# Designing a nanobody against TnpV

The target is TnpV from Bacillaceae, possibly a single domain of it.

Target sequence: MKNTLTYFKNKKGQLIPEIQTSNDPKYARPLGKWGKMALKYLQETNPIRFMELQMNGTLQEKMHKINDQAADKFLLIFDQLVEKDPAPITEDVLVKTRHLNHLKLQAEEFVRNEIYESLASQIPNDPY

Starting nanobody, numbered sequentially along the chain: EVQLLESGGGLVQPGGSLRLSCAASGRTSVVLVMGWFRQAPGKGREFVATIHLFIDRIYYGDSVKGRFTISRDNSKNTAYLQMNSLRAEDTAVYYCAASRRARGPVGNPDFYAYWGQGTQVTVSS

Co-folded model of the target and the binder:
Amino acid sequence: MKNTLTYFKNKKGQLIPEIQTSNDPKYARPLGKWGKMALKYLQETNPIRFMELQMNGTLQEKMHKINDQAADKFLLIFDQLVEKDPAPITEDVLVKTRHLNHLKLQAEEFVRNEIYESLASQIPNDPY
Amino acid sequence: EVQLLESGGGLVQPGGSLRLSCAASGRTSVVLVMGWFRQAPGKGREFVATIHLFIDRIYYGDSVKGRFTISRDNSKNTAYLQMNSLRAEDTAVYYCAASRRARGPVGNPDFYAYWGQGTQVTVSS
């Protein structure tokens, strides 16, 4: 029996042990915003899967792959949105800026939802 | 079309600072990325820095990282390059560049559709 385990509580109220991961040096770099978002979502919604990835040493690799793919996908979607719905030709900088910021937010929402759906599909649904 | 006008170049002593500006005019609504390249005599164009105008992404060339800072003011359609701790090796013509795409190889000059005429920066004692 381990006497020094630490635990955290997920949003479903489950106590999950905190276990240090051993990571490949090529993934020692900081996560970007998409990877941090994915990590937080995984910890909060499926702490069992989070713990499995920690214990088998693959957590950082998976979060970095999600981060890099999401960052690239965001740019792809943003370019597609701008092509389909170009900013108006206007002297009013605020109109142009609001338009492009709306497209940015749409691309962010799309990518965020893809991350969440991907993480959810790798985890059995909670029957409750 | 899009026109880019650089300013702020000049002569400076080693260790000094300069701030370059690049003002975009014309159909600026198509511009998503602005950046800086430089060309020293007898060399090709070297990537310096680039900034996305509507998303939070900035890139620096290895030789300037930590010394140069790129920024933008979208209300003026302008990008800035703050150059600190200047060295003789920073002597070059600095070119502003702009792209209509957000996604792509920002360190490659071919990514950029629009170019300024350049401003001379000389670092000399």

All structures and binding effects here are computed rather than measured, and they may be mistaken.

## Mutant 1

The binder's changes are Arg57Ser in CDR2 and Arg101Phe and Arg103Thr in CDR3. Arg57 touches the target's Ala71 and Leu75, and Arg101 grazes Asp79. Arg103 forms a salt bridge with the target's Asp72, lies against Leu75 and Leu76, and hydrogen-bonds through its backbone to Asp79.

Computed against the starting design, the mutant is strongly negative for binding. No reliable pose emerges. Losing the salt bridge may contribute, since threonine is short and uncharged.

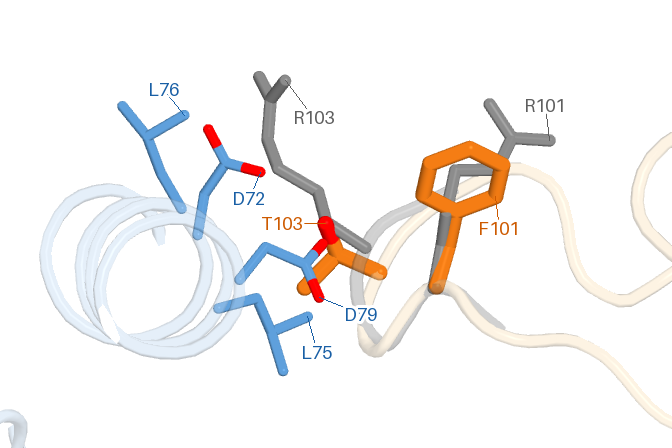
Arg103Thr and Arg101Phe overlaid on the earlier pose near the target's Asp72 and Asp79, with old side chains gray, new ones orange and target residues blue. Throughout, dashed lines are the polar contacts of just the one model drawn; only those that persist from model to model count as bonds in the text.

## Mutant 2

Ile55Val shortens a CDR2 residue touching the target's Phe74 and Lys104, and Arg103Ser replaces the partner of its Asp72.

With these changes, binding is predicted to go down. Val55 keeps both contacts, while Ser103 loses the target's Asp72 and Leu76. Arginine probably suits this site because its long stem covers the leucines while its charged tip reaches the aspartate.

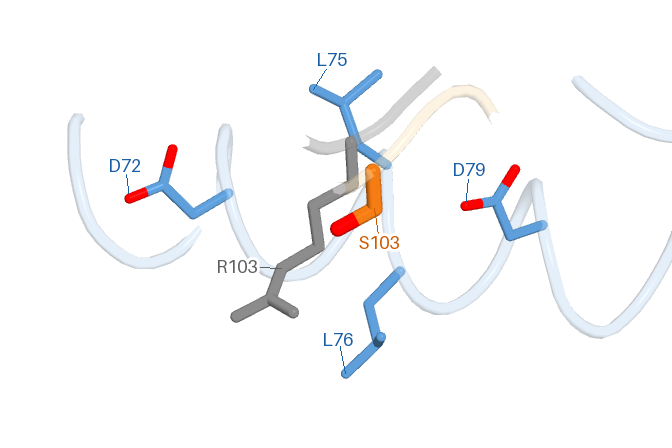
Arg103Ser beside the target's Asp72, Leu75, Leu76 and Asp79.

## Mutant 3

Phe54Leu changes a CDR2 residue resting on the target's Leu100, and Arg101Lys one that grazes its Asp79.

The pair severely compromises predicted affinity. Yet Leu54 touches the target's Phe78, Leu100 and Lys104, and Lys101 still brushes Asp79. The contacts do not explain the drop, though an aromatic ring may fit position 54 better.

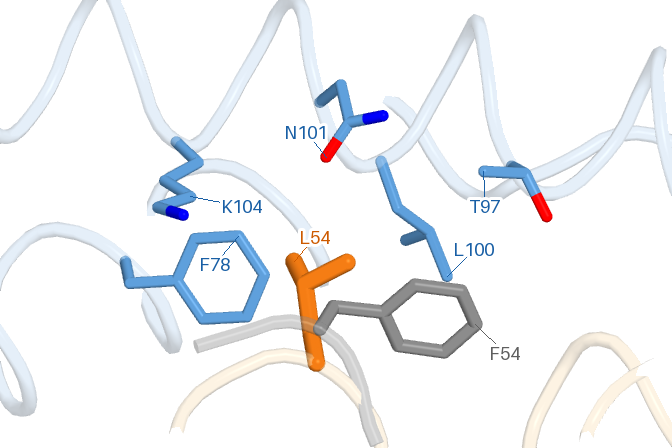
Phe54Leu among the target's Phe78, Leu100 and Lys104.

## Mutant 4

This mutant combines Ser29Leu in CDR1, Arg57Lys and Ala102Gly. Ser29 touches the target's Lys96, Arg57 hydrogen-bonds to the backbone of Ala71, and Ala102 sits against Phe78.

The computed outcome is flat for binding, so the starting design stays. The pose shifts, and all three positions lose or weaken those contacts. Meanwhile, the binder's Gly26, Arg27 and Thr28 make new contacts with the target's Lys96, Thr90 and Ile89, respectively, which may offset the losses.

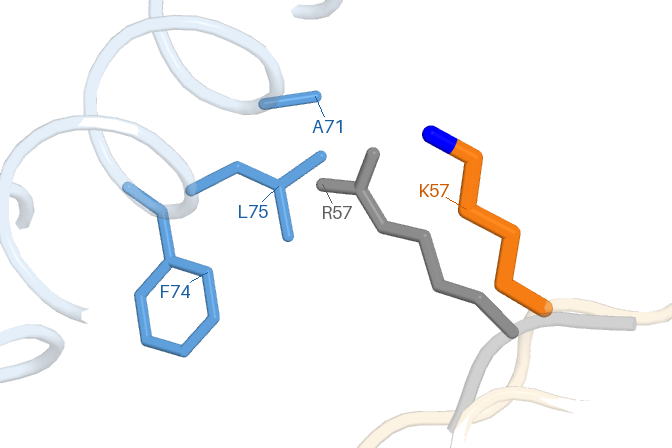
Arg57Lys near the target's Ala71, Phe74 and Leu75.

## Mutant 5

The changes are Leu32Asp, Phe54Gly and Arg101Tyr. Leu32, in CDR1, contacts the target's Phe78 and Val82, Phe54 covers Leu100, and Arg101 skims Asp79.

Binding is expected to fall sharply, and the binder cannot be placed with confidence. A likely reason is that aspartate brings charge to a hydrophobic patch while glycine removes a ring from it.

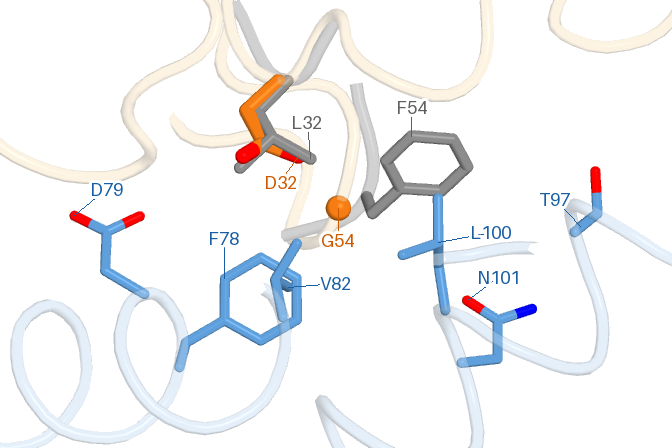
Phe54Gly and Leu32Asp overlaid on the earlier pose near the target's Phe78, Val82 and Leu100.

## Mutant 6

Arg57Ser and Arg103Tyr replace the arginines that bond to the target's Ala71 and Asp72, respectively.

These changes reduce predicted affinity. Ser57 makes no lasting contact. Tyr103 lies against the target's Asp72, Leu75 and Leu76 but cannot form a salt bridge, suggesting that bulk does not substitute for charge here.

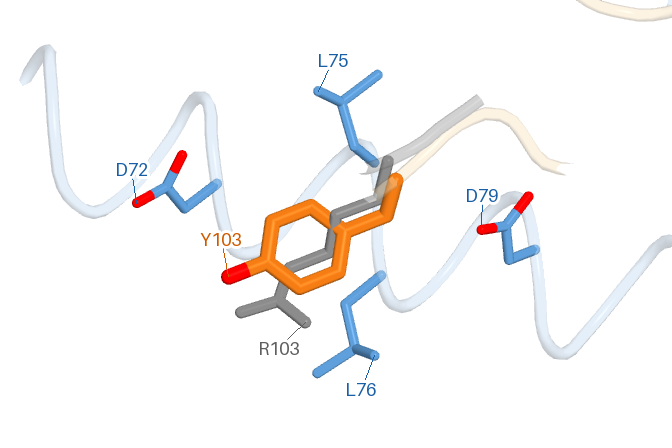
Arg103Tyr beside the target's Asp72, Leu75 and Leu76.

## Mutant 7

Leu32Val shortens the residue on the target's Phe78 and Val82. Ile55Glu alters the one on its Phe74 and Lys104.

Computed against the best design so far, the mutant is negative for binding. Val32 keeps only the target's Phe78, and Glu55 only Phe74, forming no salt bridge with Lys104. Shorter reach at 32 or a charge beside the aromatic ring could be responsible.

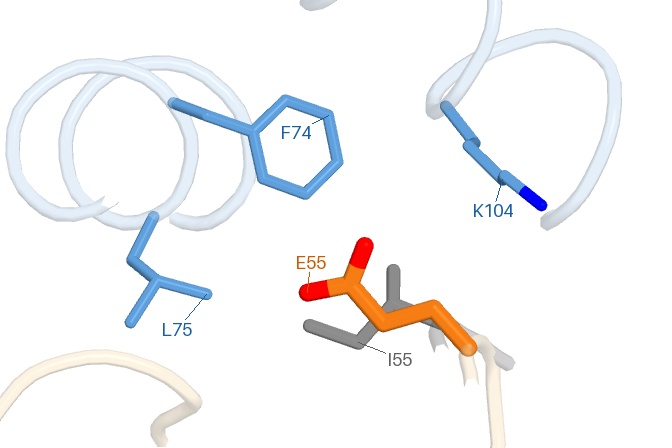
Ile55Glu near the target's Phe74, Leu75 and Lys104.

## Mutant 8

Here the changes are Leu32Tyr, His52Val in CDR2, and Arg101Tyr. Leu32 meets the target's Phe78 and Val82, while His52 and Arg101 only graze Leu75 and Asp79, respectively.

Applying them is predicted to lower binding steeply. No dependable pose is found. Tyrosine may crowd the space leucine fills, although the other changes could also matter.

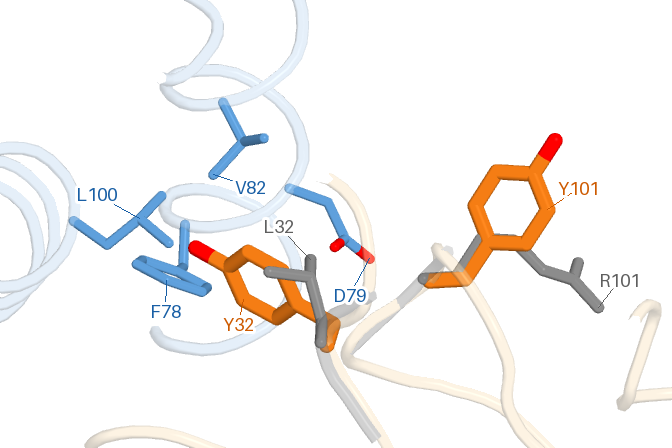
Leu32Tyr and Arg101Tyr overlaid on the earlier pose near the target's Phe78, Asp79 and Val82.

## Mutant 9

This mutant carries Ser29Trp, Ile55Ser and Arg103His. Ser29 touches the target's Lys96, Ile55 meets Phe74 and Lys104, and Arg103 pairs with Asp72.

The combination badly compromises modelled affinity. Trp29 adds the target's Ile89, but Ser55 loses Lys104, and the binder's Thr28 and Ala102 lose contacts too. His103 offers the target's Asp72 only a hydrogen bond, probably a weak replacement for a charge pair because histidine is mostly neutral.

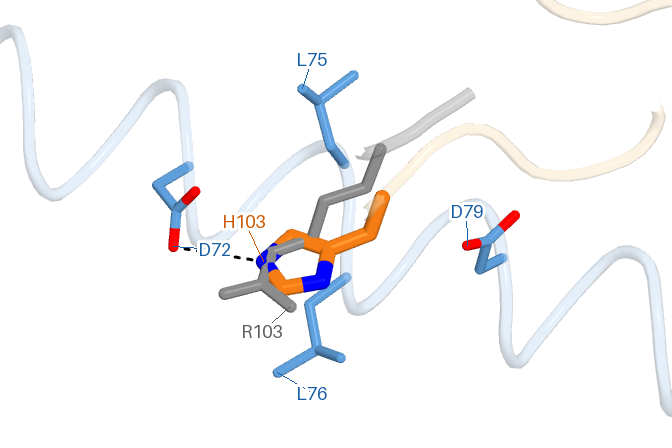
Arg103His beside the target's Asp72, Leu75 and Leu76.

## Mutant 10

Arg101Tyr and Ala102Leu enlarge or reshape neighbors in CDR3. Arg101 brushes the target's Asp79, while Ala102 touches Phe78 and hydrogen-bonds through its backbone to Asp79.

The computed outcome is strongly negative for binding, with no trustworthy pose. Leucine may not fit where the backbone runs so close to the target, but Tyr101 could equally be the cause.

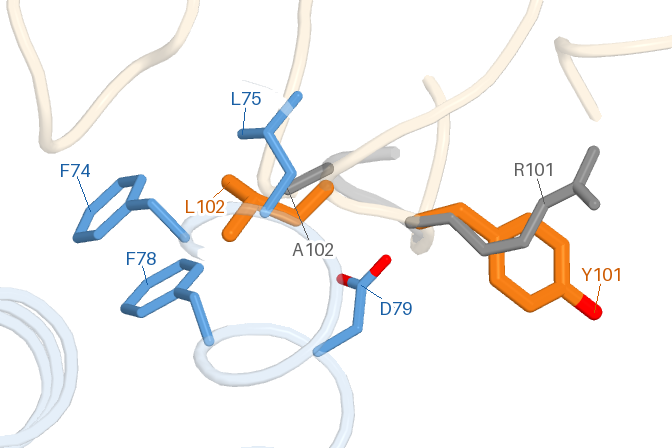
Ala102Leu and Arg101Tyr overlaid on the earlier pose near the target's Phe78 and Asp79.

## Mutant 11

The changes are Ser29Met, Phe54Tyr and, in CDR3, Gly107Tyr. Ser29 touches the target's Lys96, Phe54 rests on Leu100, and Gly107 has no stable contact.

Binding is predicted to go up, and this becomes the best design so far. Tyr54 keeps the target's Leu100 and adds Thr97, while Met29 and Tyr107 make no persistent contact. The binder's Val30 also gains the target's Leu100, although Thr28 loses its hydrogen bond to Lys96. Better coverage around Leu100 may explain the gain, but no single change is isolated.

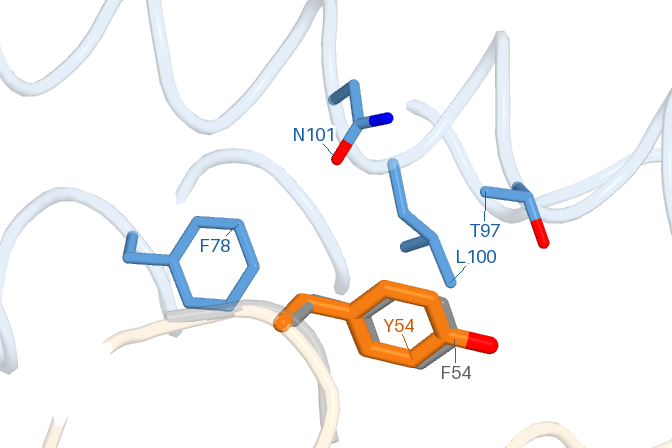
Phe54Tyr among the target's Phe78, Thr97, Leu100 and Asn101.

## Mutant 12

Starting from mutant 11, the changes are Met29Ser, Ile55Val and Arg103Ile. Met29 has no firm contact, Ile55 touches the target's Phe74, and Arg103 still pairs with Asp72.

They greatly weaken predicted affinity, and no convincing pose remains. Isoleucine could suit the target's nearby leucines but offers nothing to Asp72, which again points to the charge at binder position 103.

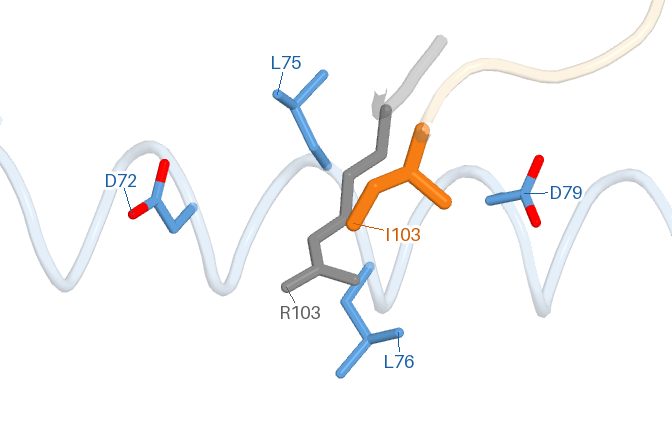
Arg103Ile near the target's Asp72, Leu75 and Leu76.

## Mutant 13

This mutant combines Leu32Tyr, Arg57Ile and Arg103His. Leu32 now touches the target's Phe78 and Leu100, Arg57 meets Ala71 and Leu75, and Arg103 pairs with Asp72.

Computed against the best design so far, it is strongly negative for binding. The pose shifts: Tyr32 moves to the target's Lys96 and Leu100, Ile57 to Phe74 and Phe78, and His103 to Asp79, Val82 and Glu83. Without the salt bridge, and with a bulkier residue at 32, the binder seems to slide along the helix.

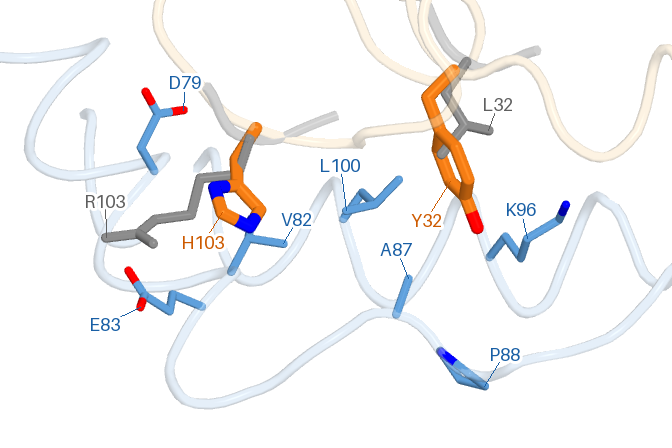
Arg103His and Leu32Tyr, with the old binder overlaid on the new pose, near the target's Asp79, Val82, Glu83, Lys96 and Leu100.

## Mutant 14

Thr28Lys changes a CDR1 residue that currently has no lasting contact, and His52Tyr one that grazes the target's Leu75.

With both applied, binding is expected to rise, making this the best design so far. Lys28 lies against the target's Ile89, while Tyr52 still only skims Leu75. The binder's Arg57 loses its contacts with the target's Ala71, so these appear dispensable. Lysine's long hydrocarbon stem may help by reaching the target's loop, though Tyr52 could contribute.

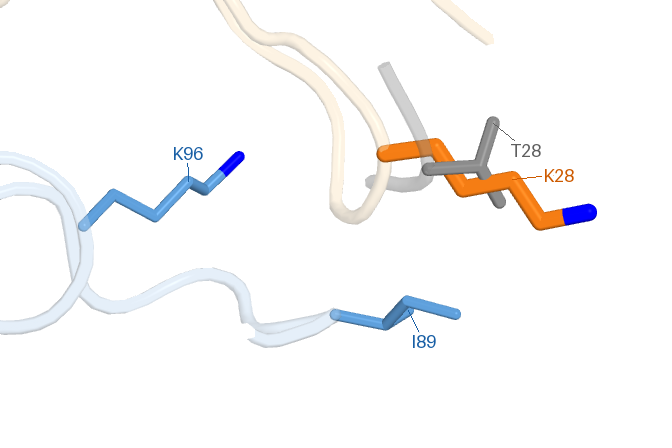
Thr28Lys near the target's Ile89 and Lys96.

## Mutant 15

Starting from mutant 14, Leu32Trp replaces the residue on the target's Phe78 and Leu100, and Arg101Ser the one brushing its Asp79.

The pair sharply compromises predicted affinity, leaving no reliable pose. Tryptophan is plausibly too large for the leucine's site, though an effect of Ser101 cannot be excluded.

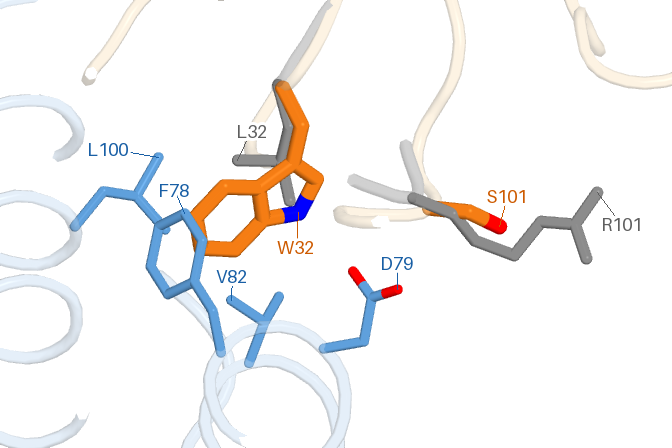
Leu32Trp and Arg101Ser overlaid on the earlier pose near the target's Phe78, Asp79 and Leu100.

## Mutant 16

The changes are Ile55Ala, Arg57Gly and Arg101Phe. Ile55 touches the target's Phe74 and Lys104, Arg57 touches Leu75, and Arg101 grazes Asp79.

The computed outcome is positive for binding, and all three are kept. Ala55 retains only the target's Phe74, Gly57 makes no stable contact, and Phe101 rests against Asp79. Tyr54 loses the target's Thr97, which gains a hydrogen bond from the backbone of the binder's framework Asn74. Smaller CDR2 side chains may let the binder settle more closely. Arg101Phe also appears in mutant 1, so that loss probably owes more to its accompanying changes.

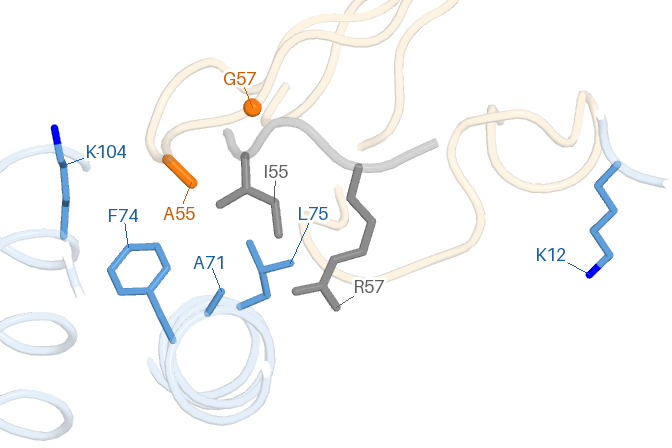
Ile55Ala and Arg57Gly near the target's Ala71, Phe74, Leu75 and Lys104.

## The final design

Mutant 16 is the best overall, with a confidently modelled interface and far better predicted binding than the start. It carries Thr28Lys, Ser29Met, His52Tyr, Phe54Tyr, Ile55Ala, Arg57Gly, Arg101Phe and Gly107Tyr.

Final sequence: EVQLLESGGGLVQPGGSLRLSCAASGRKMVVLVMGWFRQAPGKGREFVATIYLYADGIYYGDSVKGRFTISRDNSKNTAYLQMNSLRAEDTAVYYCAASRFARGPVYNPDFYAYWGQGTQVTVSS

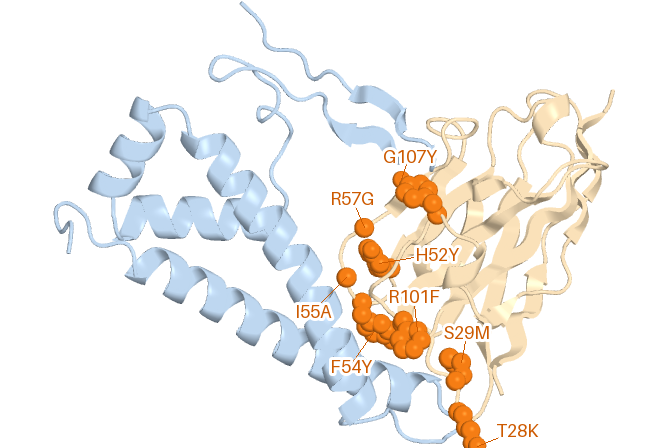
The final complex, with the target pale blue, the binder pale orange and side chains that differ from the start as orange spheres.

## What TnpV wants from a binder

The predictions favor arginine at binder position 103, pairing with the target's Asp72 and lying across Leu75 and Leu76. The backbone at 102 and 103 hydrogen-bonds to the target's Asp79, with Phe101 alongside. Every mutant replacing Arg103 fares worse, although each also carries other changes.

The target's Phe78 and Leu100 form a hydrophobic patch, where the predictions favor leucine at binder position 32 and an aromatic residue at 54, with Val30 nearby. Mutants with a shorter, charged or aromatic residue at 32 all lose ground, as do those without a ring at 54.

At the edges, the binder's Arg27 and Lys28 lie against the target's Ile89 loop, CDR1 backbone groups hydrogen-bond to the target's Lys96, and Tyr52 meets its Leu75. Binder positions 55 and 57 can be small.

The predictions argue against removing the charge at 103, disturbing the hydrophobic patch, or using tyrosine at 101 or leucine at 102, though these last two appear only alongside other changes.